The target is a putative bacterial toxin-antitoxin system toxin component of the PIN family.

Target sequence: MGSVKVRSVVIDTNVLVSALLFGGVPGKLIPLWKGRMIRPKASKEIIDEYLRVLAYPKLQLSEEEINFLLYYEILPYFEIVRIKEGPTLVVKDPSDDKFIRCAQAAGARIIISGDQHLLKLSPYLKIQILSPSDFLAQQERA

Starting minibinder sequence: SREEEIRQALIRLNLAQRRIIHPLDVEERAYRALGGEAGERGIAAVDEAKRATEEFFDALKRRVRALA

Co-folded model of the target and the binder:
């Protein structure tokens, strides 16, 4: 039996939060990771950012609601990887370095992002950076 | 504001949808572990329930957005 290649992806924070809270195009990623059709990868730094943004007062999420999302929607499906420290990779927005470092550490060749700073870096070495809609279109053709 | 109220209503609907889907995800994992024709029938029933849930919440979200 041949193996089916399941692509590893790193999901930026705005895409993740949009998927969980607003649905739409990013929300279509959730069935893919729950169905094991993609393998999301994250680092501790990325998970910390997810939690920090979910805790923004304007979202009005309770601690219980944030914990539900983390423990039932994210962590059961995401693989947590360790990253190596290094020099700044994204000079204009160094906070985005964590996604590239995670993709490198996990051997993931895809970052899903709507952030123009990240999208303009594509391809970054062997890493393709795609909007959610572009990724979903590519995934459906495969 | 109206825009903020709509945004919060959409967040509430999406959270409710996640909570309804979660036990269906649990059942799906159980049917995958069961395997065979019974497992495949169970997965198909879960997929149908998920689709119906999505259609229901999509309709509600459209109504909420129309209040803008």
């Amino acid at each position: 039996m041949g193996s089916v290649k399941v692509r590893s992806v790193v999901i930026d924070t705005n895409v993740l939060v949009s998927a969980l809270l607003f649905g739409g195009v990013p929300g279509k990623l959730i069935p893919l990771w729950k169905g094991r059709m993609i393998r999301p990868k994250a680092s501790k730094e990325i998970i910390d950012e997810y939690l920090r943004v979910l805790a923004y007062p304007k979202l009005q999420l309770s601690e219980e609601e944030i914990n539900f999302l983390l423990y039932y929607e994210i962590l059961p499906y995401f693989e947590i990887v360790r990253i190596k420290e290094g020099p700044t990779l994204v000079v204009k927005d160094p906070s985005d370095d964590k996604f590239i470092r995670c993709a490198q550490a996990a051997g993931a060749r895809i970052i899903i992002s709507g952030d123009q700073h990240l999208l303009k870096l594509s391809p970054y070495l062997k890493i393709q950076i795609l909007s959610p809609s572009d990724f979903l279109a590519q995934q459906e053709r495969a | 504001s109206r825009e903020e109220e709509i945004r919060q209503a959409l967040i509430r609907l999406n959270l409710a949808q996640r909570r309804i889907i979660h036990p269906l995800d649990v059942e799906e994992r159980a049917y995958r572990a069961l395997g065979g024709e019974a497992g495949e029938r169970g997965i198909a029933a879960v997929d149908e329930a998920k689709r119906a849930t999505e259609e229901f919440f999509d309709a509600l979200k459209r109504r909420v957005r129309a209040l803008a």

All structures and binding effects described here are computed predictions, not experimental measurements.

## Mutant 1: Q8Y

Q8Y, in the binder's first helix, is predicted to weaken binding greatly. Binder Gln8 hydrogen-bonds to the backbone of target Lys58 and rests against Gln60. The tyrosine instead meets target Phe68 and Tyr72, with the binder docked differently. Glutamine's backbone bond may help hold the helix in register. The starting sequence remains the working design.

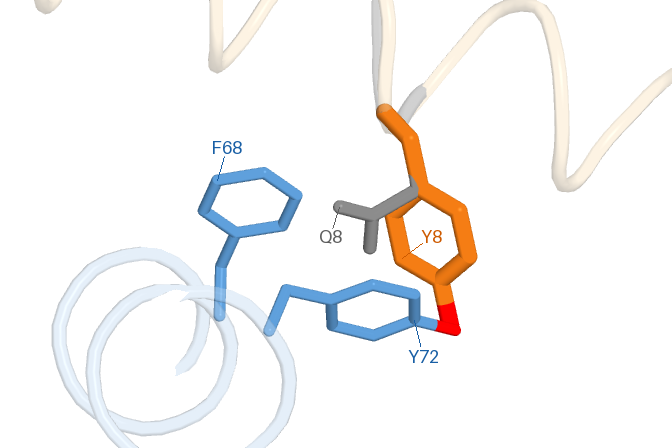
Q8Y near target Phe68 and Tyr72, with binders superimposed, the old side chain gray, the new one orange and target residues blue. Dashes in these pictures mark polar contacts in a single prediction; the discussion ignores those that don't recur across predictions.

## Mutant 2: R18K+R19Y

R18K+R19Y ranks lower than the working design. Originally, binder Arg18 lies against target Glu73, while binder Arg19 pairs with target Glu64 and leans on Phe68. The mutant adopts another pose, its lysine reaching target Gln60 and Glu65 and its tyrosine Leu20, Leu21 and Gly23. Neither mutation can be blamed separately.

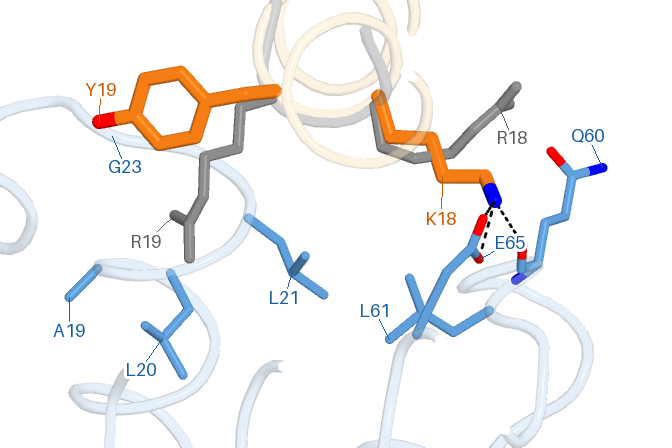
R18K+R19Y, with binders superimposed, near target Leu20, Leu21, Gln60 and Glu65.

## Mutant 3: L10R+I11Y

The predicted effect of L10R+I11Y is strongly negative. Binder Leu10 only grazes target Leu21, but binder Ile11 sits on the hydrophobic pair of target Leu21 and Phe22. The mutant cannot be placed reliably, perhaps because this patch accommodates a bulky ring or a nearby charge poorly.

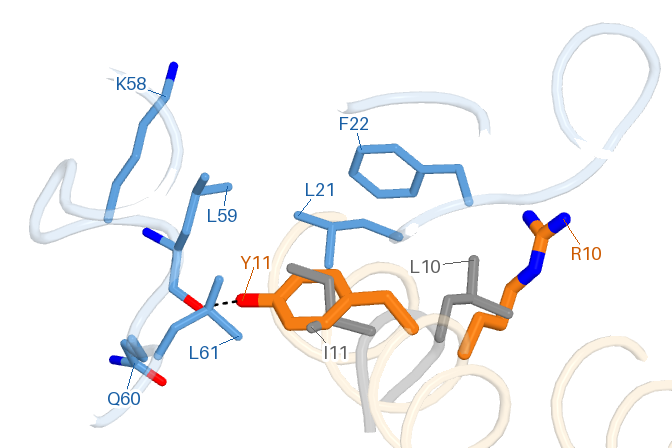
L10R+I11Y beside target Leu21, Phe22 and Leu59.

## Mutant 4: L10M+L15K

L10M+L15K is expected to be a much weaker binder. Binder Leu15 normally nestles against target Glu65 and Leu69, and the mutant has no dependable pose. Methionine is a mild change at peripheral position 10, so burying lysine's charge seems the likelier problem, though neither is tested alone.

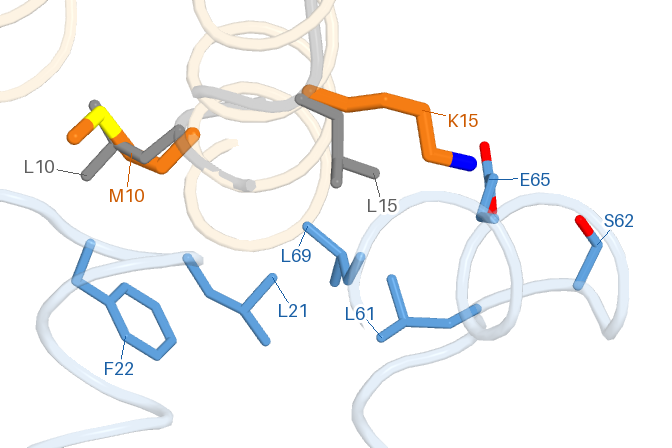
L10M+L15K overlaid on the earlier pose, with target Leu21, Glu65 and Leu69.

## Mutant 5: R18D

R18D ranks far lower. Binder Arg18 runs alongside target Glu73, whereas the aspartate mutant finds no convincing placement. A short acidic side chain would give up that packing and could be repelled by the glutamate.

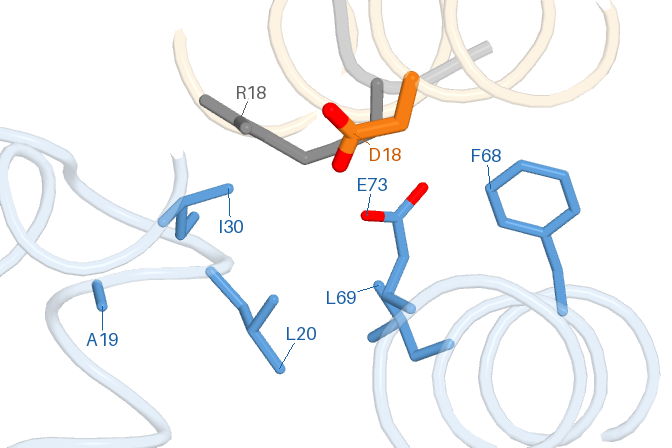
R18D with target Ile30, Phe68, Leu69 and Glu73.

## Mutant 6: R7E+R18V

R7E+R18V leaves predicted binding essentially unchanged and is not kept. Binder Glu7 lies against target Phe22, as the arginine did. Binder Val18 retains contact with target Glu73 and adds Phe68, while binder Arg65 gains a hydrogen bond to the backbone of target Phe22. A small hydrophobic residue seems tolerable at position 18, although the two mutations could be offsetting each other.

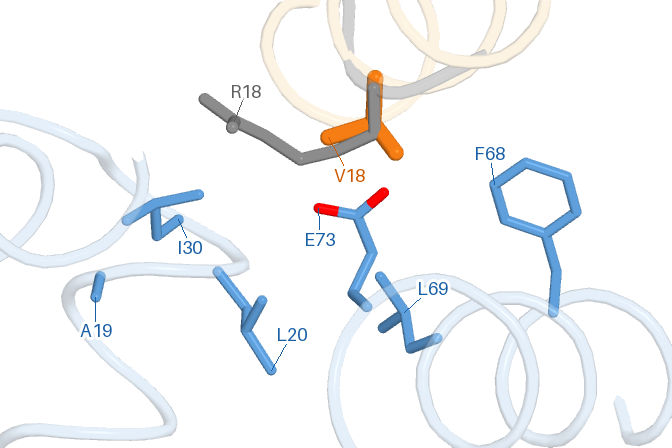
R18V with target Phe68, Leu69 and Glu73.

## Mutant 7: R7E+R63Q

R7E+R63Q is predicted to strengthen binding and becomes the working design. Binder Glu7 still touches target Phe22, and position 63, in the second helix, makes no lasting contact before or after. Binder Gln8 and Arg65 gain hydrogen bonds to the target backbone at Leu59 and Phe22, respectively. The Arg65 bond appears in both R7E mutants, suggesting a link, but neither mutation's contribution is isolated.

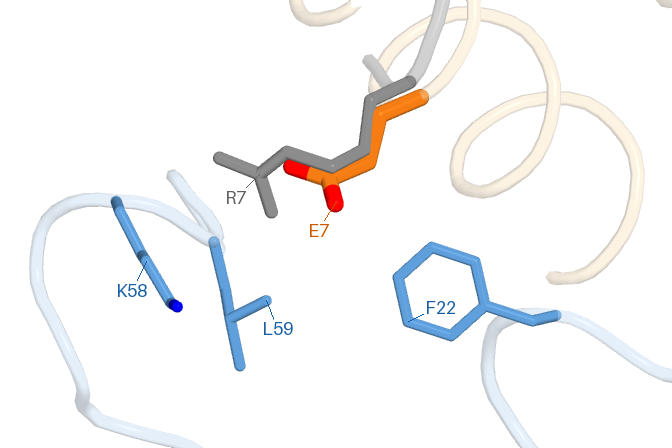
R7E beside target Phe22, Lys58 and Leu59.

## Mutant 8: I11W+R12Y

I11W+R12Y has a large negative predicted effect. Binder Ile11 fits among target Leu21, Phe22 and Leu59, while binder Arg12 bonds to the backbone of target Gln60 and forms a salt bridge with Glu65. With aromatic residues at both positions, docking becomes uncertain. Crowding and lost polar contacts are both plausible causes.

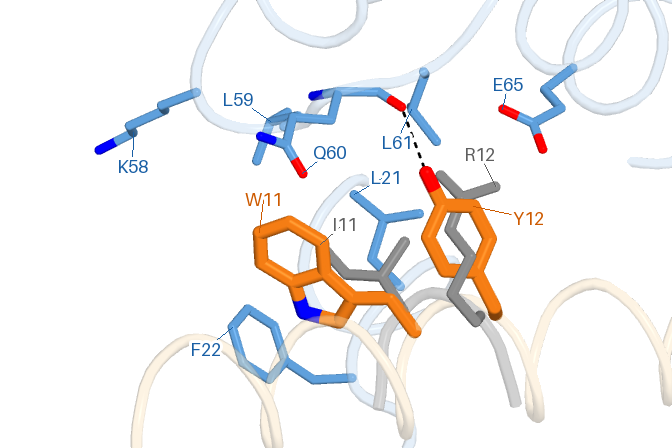
I11W+R12Y with target Leu21, Phe22, Gln60 and Glu65.

## Mutant 9: R12H

On its own, R12H is predicted to weaken binding. Histidine hydrogen-bonds to target Glu65 but loses the salt bridge and the bond to the Gln60 backbone. Binder Asn14 and Arg65 also lose contacts with target Phe22. Arginine's length and branched, charged tip appear suited to engaging two partners at once.

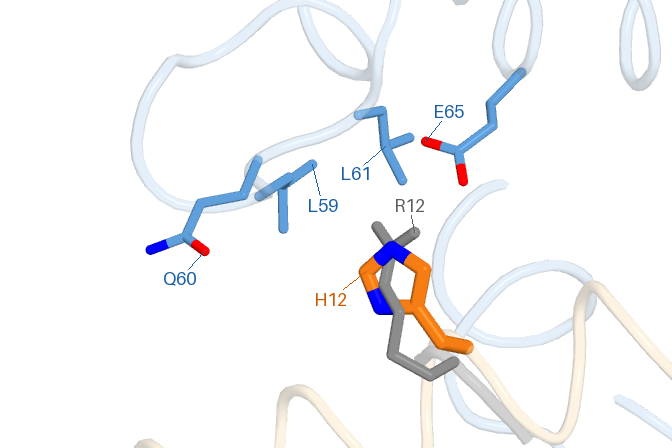
R12H near target Gln60 and Glu65.

## Mutant 10: I11V+R18K

I11V+R18K ranks lower. The shorter valine keeps target Leu21 and Phe22 but no longer reaches Leu59. The lysine leaves target Ile30, bonds to the Leu20 backbone and touches Phe68, Leu69 and Glu73. Farther along, binder Arg29 loses its hydrogen bond to target Tyr77. Underfilling at position 11 may contribute, but the lysine could also carry a cost.

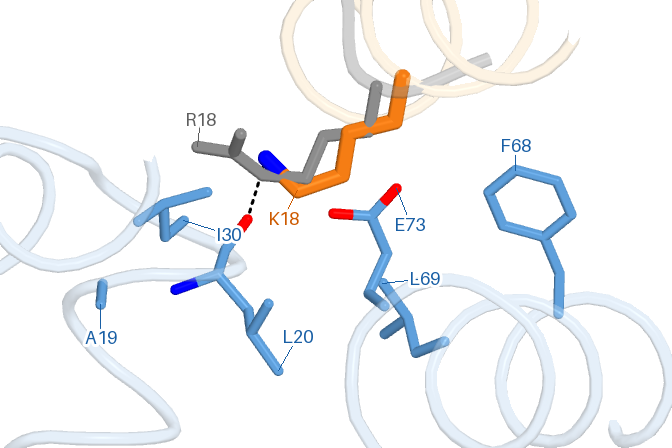
R18K among target Leu20, Ile30, Phe68 and Glu73.

## Mutant 11: R19N+D25Q

The R19N+D25Q mutant is expected to be a weaker binder. Asparagine stays against target Phe68 but lacks arginine's salt bridge to Glu64. At binder position 25, glutamine trades aspartate's salt bridge with target Lys34 for a bond to that residue's backbone. Losing both charge pairs, along with the bond from binder Arg29 to target Tyr77, may explain the decline.

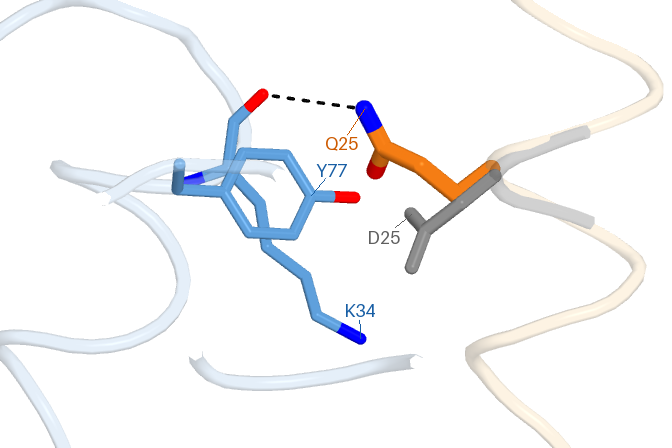
D25Q with target Lys34 and Tyr77.

## Mutant 12: R12K+R19K

For R12K+R19K, the predicted effect is negative. Binder Lys12 preserves both polar links to target Gln60 and Glu65, while binder Lys19 keeps target Phe68 but misses Glu64. Some packing against target Phe22 and Lys34 also disappears. Conserving charge apparently does not reproduce the fit of these arginines.

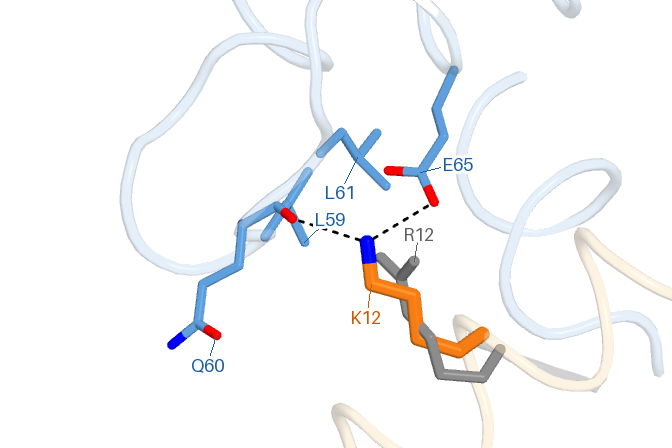
R12K beside target Gln60 and Glu65.

## Mutant 13: R19I+D25P

R19I+D25P is predicted to weaken binding. The new residues still touch target Phe68 and Lys34, respectively, but both salt bridges are gone. Proline may also distort the first helix, which would fit distant changes such as binder Ile11 parting from target Leu21.

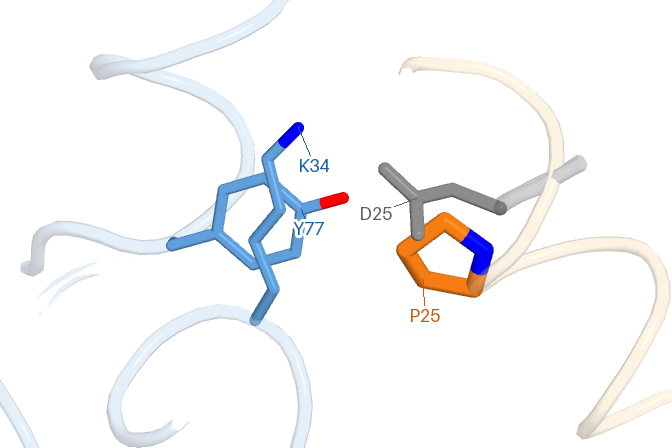
D25P near target Lys34 and Tyr77.

## Mutant 14: Q8R+R12Q

Q8R+R12Q ranks lower than the working design. Binder Arg8 hydrogen-bonds to target Gln60 in place of glutamine's bonds to the Lys58 and Leu59 backbone. Binder Gln12 merely brushes target Glu65, losing both the salt bridge and the Gln60 backbone bond. Together, the mutations seem to loosen the hold on this stretch of target backbone.

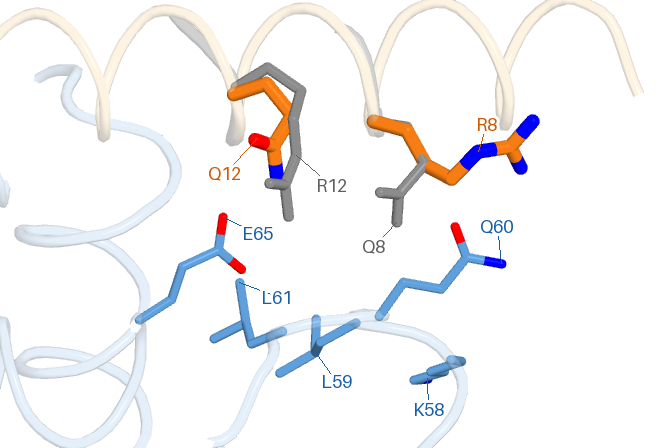
Q8R+R12Q with target Lys58, Leu59, Gln60 and Glu65.

## Mutant 15: N14G

N14G is expected to be a stronger binder and is carried forward. Binder Asn14 bonds to the backbone of target Leu21 and contacts Leu21 and Phe22, whereas glycine hardly touches the target. In exchange, binder Leu10 reaches target Phe22, and binder Leu15 adds target Leu21 and Leu61. Removing the side chain probably lets its hydrophobic neighbours settle closer, outweighing the lost hydrogen bond.

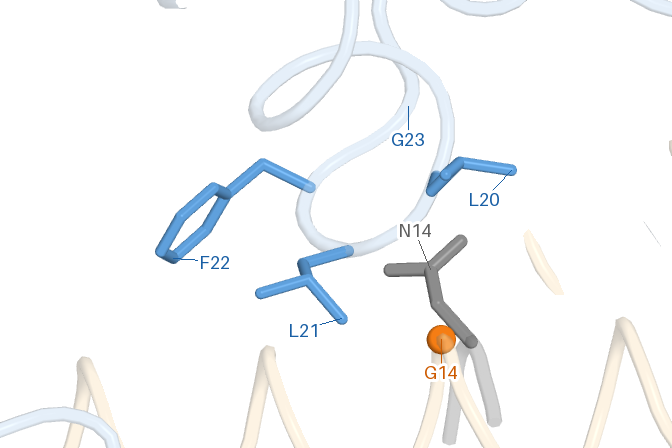
N14G facing target Leu20, Leu21, Phe22 and Gly23.

## Mutant 16: E7M+E54S

The predicted effect of E7M+E54S is positive, and both mutations join the working design. Methionine takes over glutamate's contact with target Phe22. In the second helix, binder Glu54 skims target Pro31, while serine has no persistent partner. Binder Gln8 loses its bond to target Leu59, so the contacts offer no obvious explanation. A nonpolar side chain may suit the phenylalanine ring better, though E54S could also contribute.

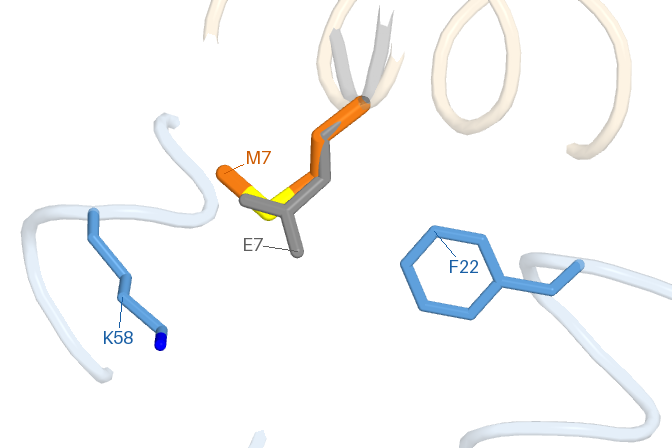
E7M beside target Phe22 and Lys58.

## Mutant 17: R18Y

R18Y is predicted to weaken binding sharply. In the working design, binder Arg18 touches target Ile30 and forms a salt bridge with Glu73, despite the nearby positive charge of Lys34. Tyrosine yields no trustworthy pose. Since valine was tolerated alongside R7E, the rigid, bulky ring may matter more than the missing charge.

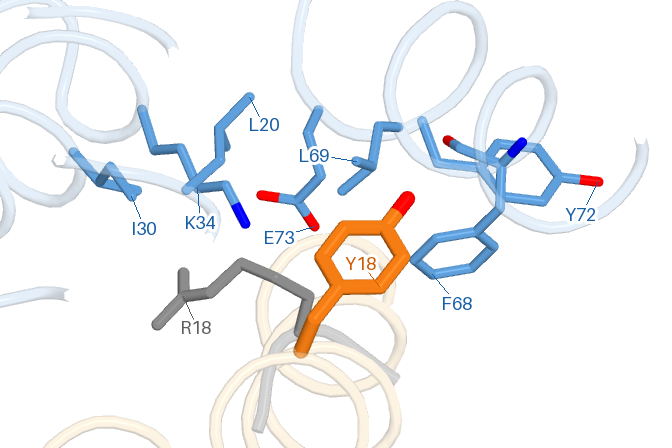
R18Y overlaid on the earlier pose, with target Ile30, Lys34 and Glu73.

## Mutant 18: I11W+H22F

I11W+H22F ranks far lower. Binder Ile11 fills the space by target Leu21, Phe22 and Leu59, and binder His22 lies against target Phe68 and Tyr72. The mutant's placement is unresolved. Both mutants containing I11W behave this way, suggesting that tryptophan is too large, although each carries a second mutation.

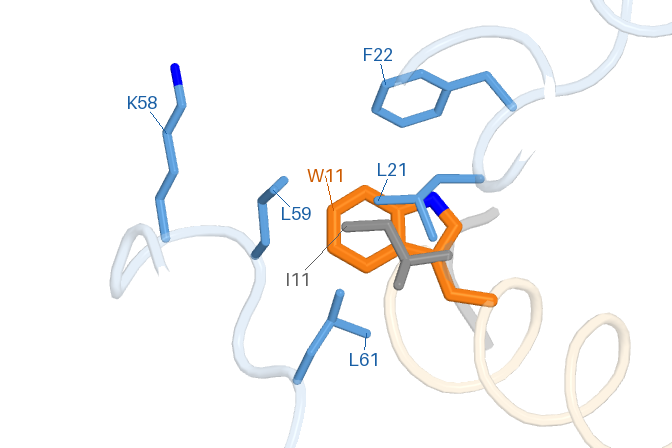
I11W among target Leu21, Phe22 and Leu59.

## Mutant 19: R19Y+K61R

R19Y+K61R is predicted to strengthen binding, and both mutations are kept. Binder Tyr19 gives up the salt bridge to target Glu64 but stays on Phe68, where ring-to-ring packing may compensate. In the second helix, arginine rests on target Gly23, which lysine only brushed. Either change could supply the gain. R19Y ranked lower with R18K in the starting sequence, so its context appears to matter.

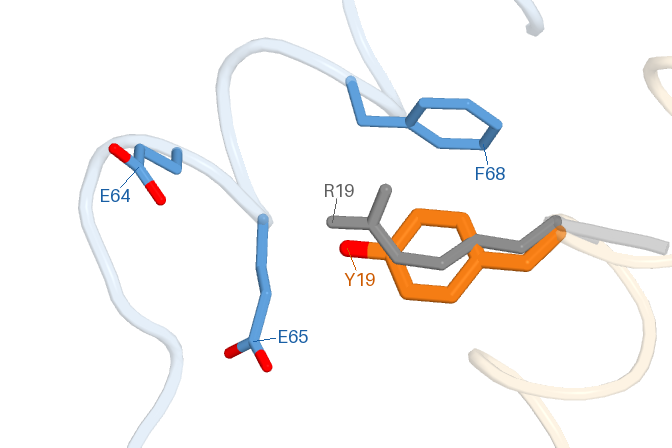
R19Y with target Glu64, Glu65 and Phe68.

## What the target wants

The best design overall carries R7M+N14G+R19Y+E54S+K61R+R63Q. It ranks far higher than the start and has a confidently modelled interface.

Final sequence: SREEEIMQALIRLGLAQRYIIHPLDVEERAYRALGGEAGERGIAAVDEAKRATSEFFDALRRQVRALA

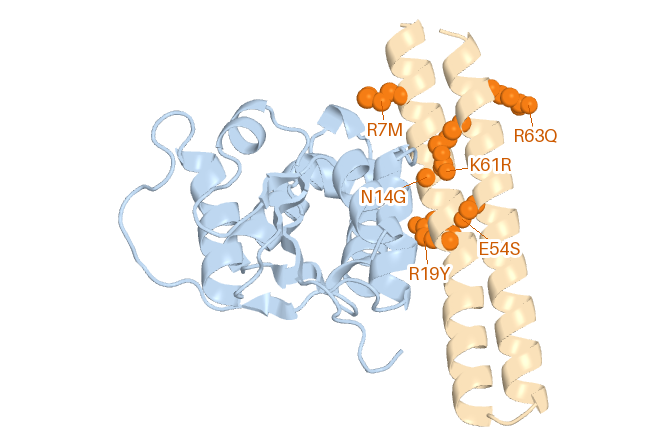
The final complex, with the target pale blue, the binder pale orange and side chains that differ from the start as orange spheres.

The predictions favor an interface carried by the binder's first helix, with a close hydrophobic fit around target Leu21 and Phe22. Binder Ile11 and Leu15 provide medium-sized aliphatic side chains at its centre, supported by Met7 and Leu10. Glycine at position 14 appears to make room for that packing and is the only gain traced to a single mutation.

Beside this patch, the favored polar residues are binder Gln8, bonding to the backbone of target Lys58, and binder Arg12, bridging target Gln60 and Glu65. Farther along, binder Arg18 and Asp25 pair with target Glu73 and Lys34, respectively, though valine may also serve at position 18. The rings of binder Tyr19 and His22 cover target Phe68 and Tyr72, and binder Arg61 adds a second-helix contact with target Gly23.

The clearest things to avoid are tyrosine at binder position 8, histidine at 12, and aspartate or tyrosine at 18. Less directly, paired mutations argue against large aromatics at 11, a charge at 15, and removing the salt bridges at 19 and 25 together.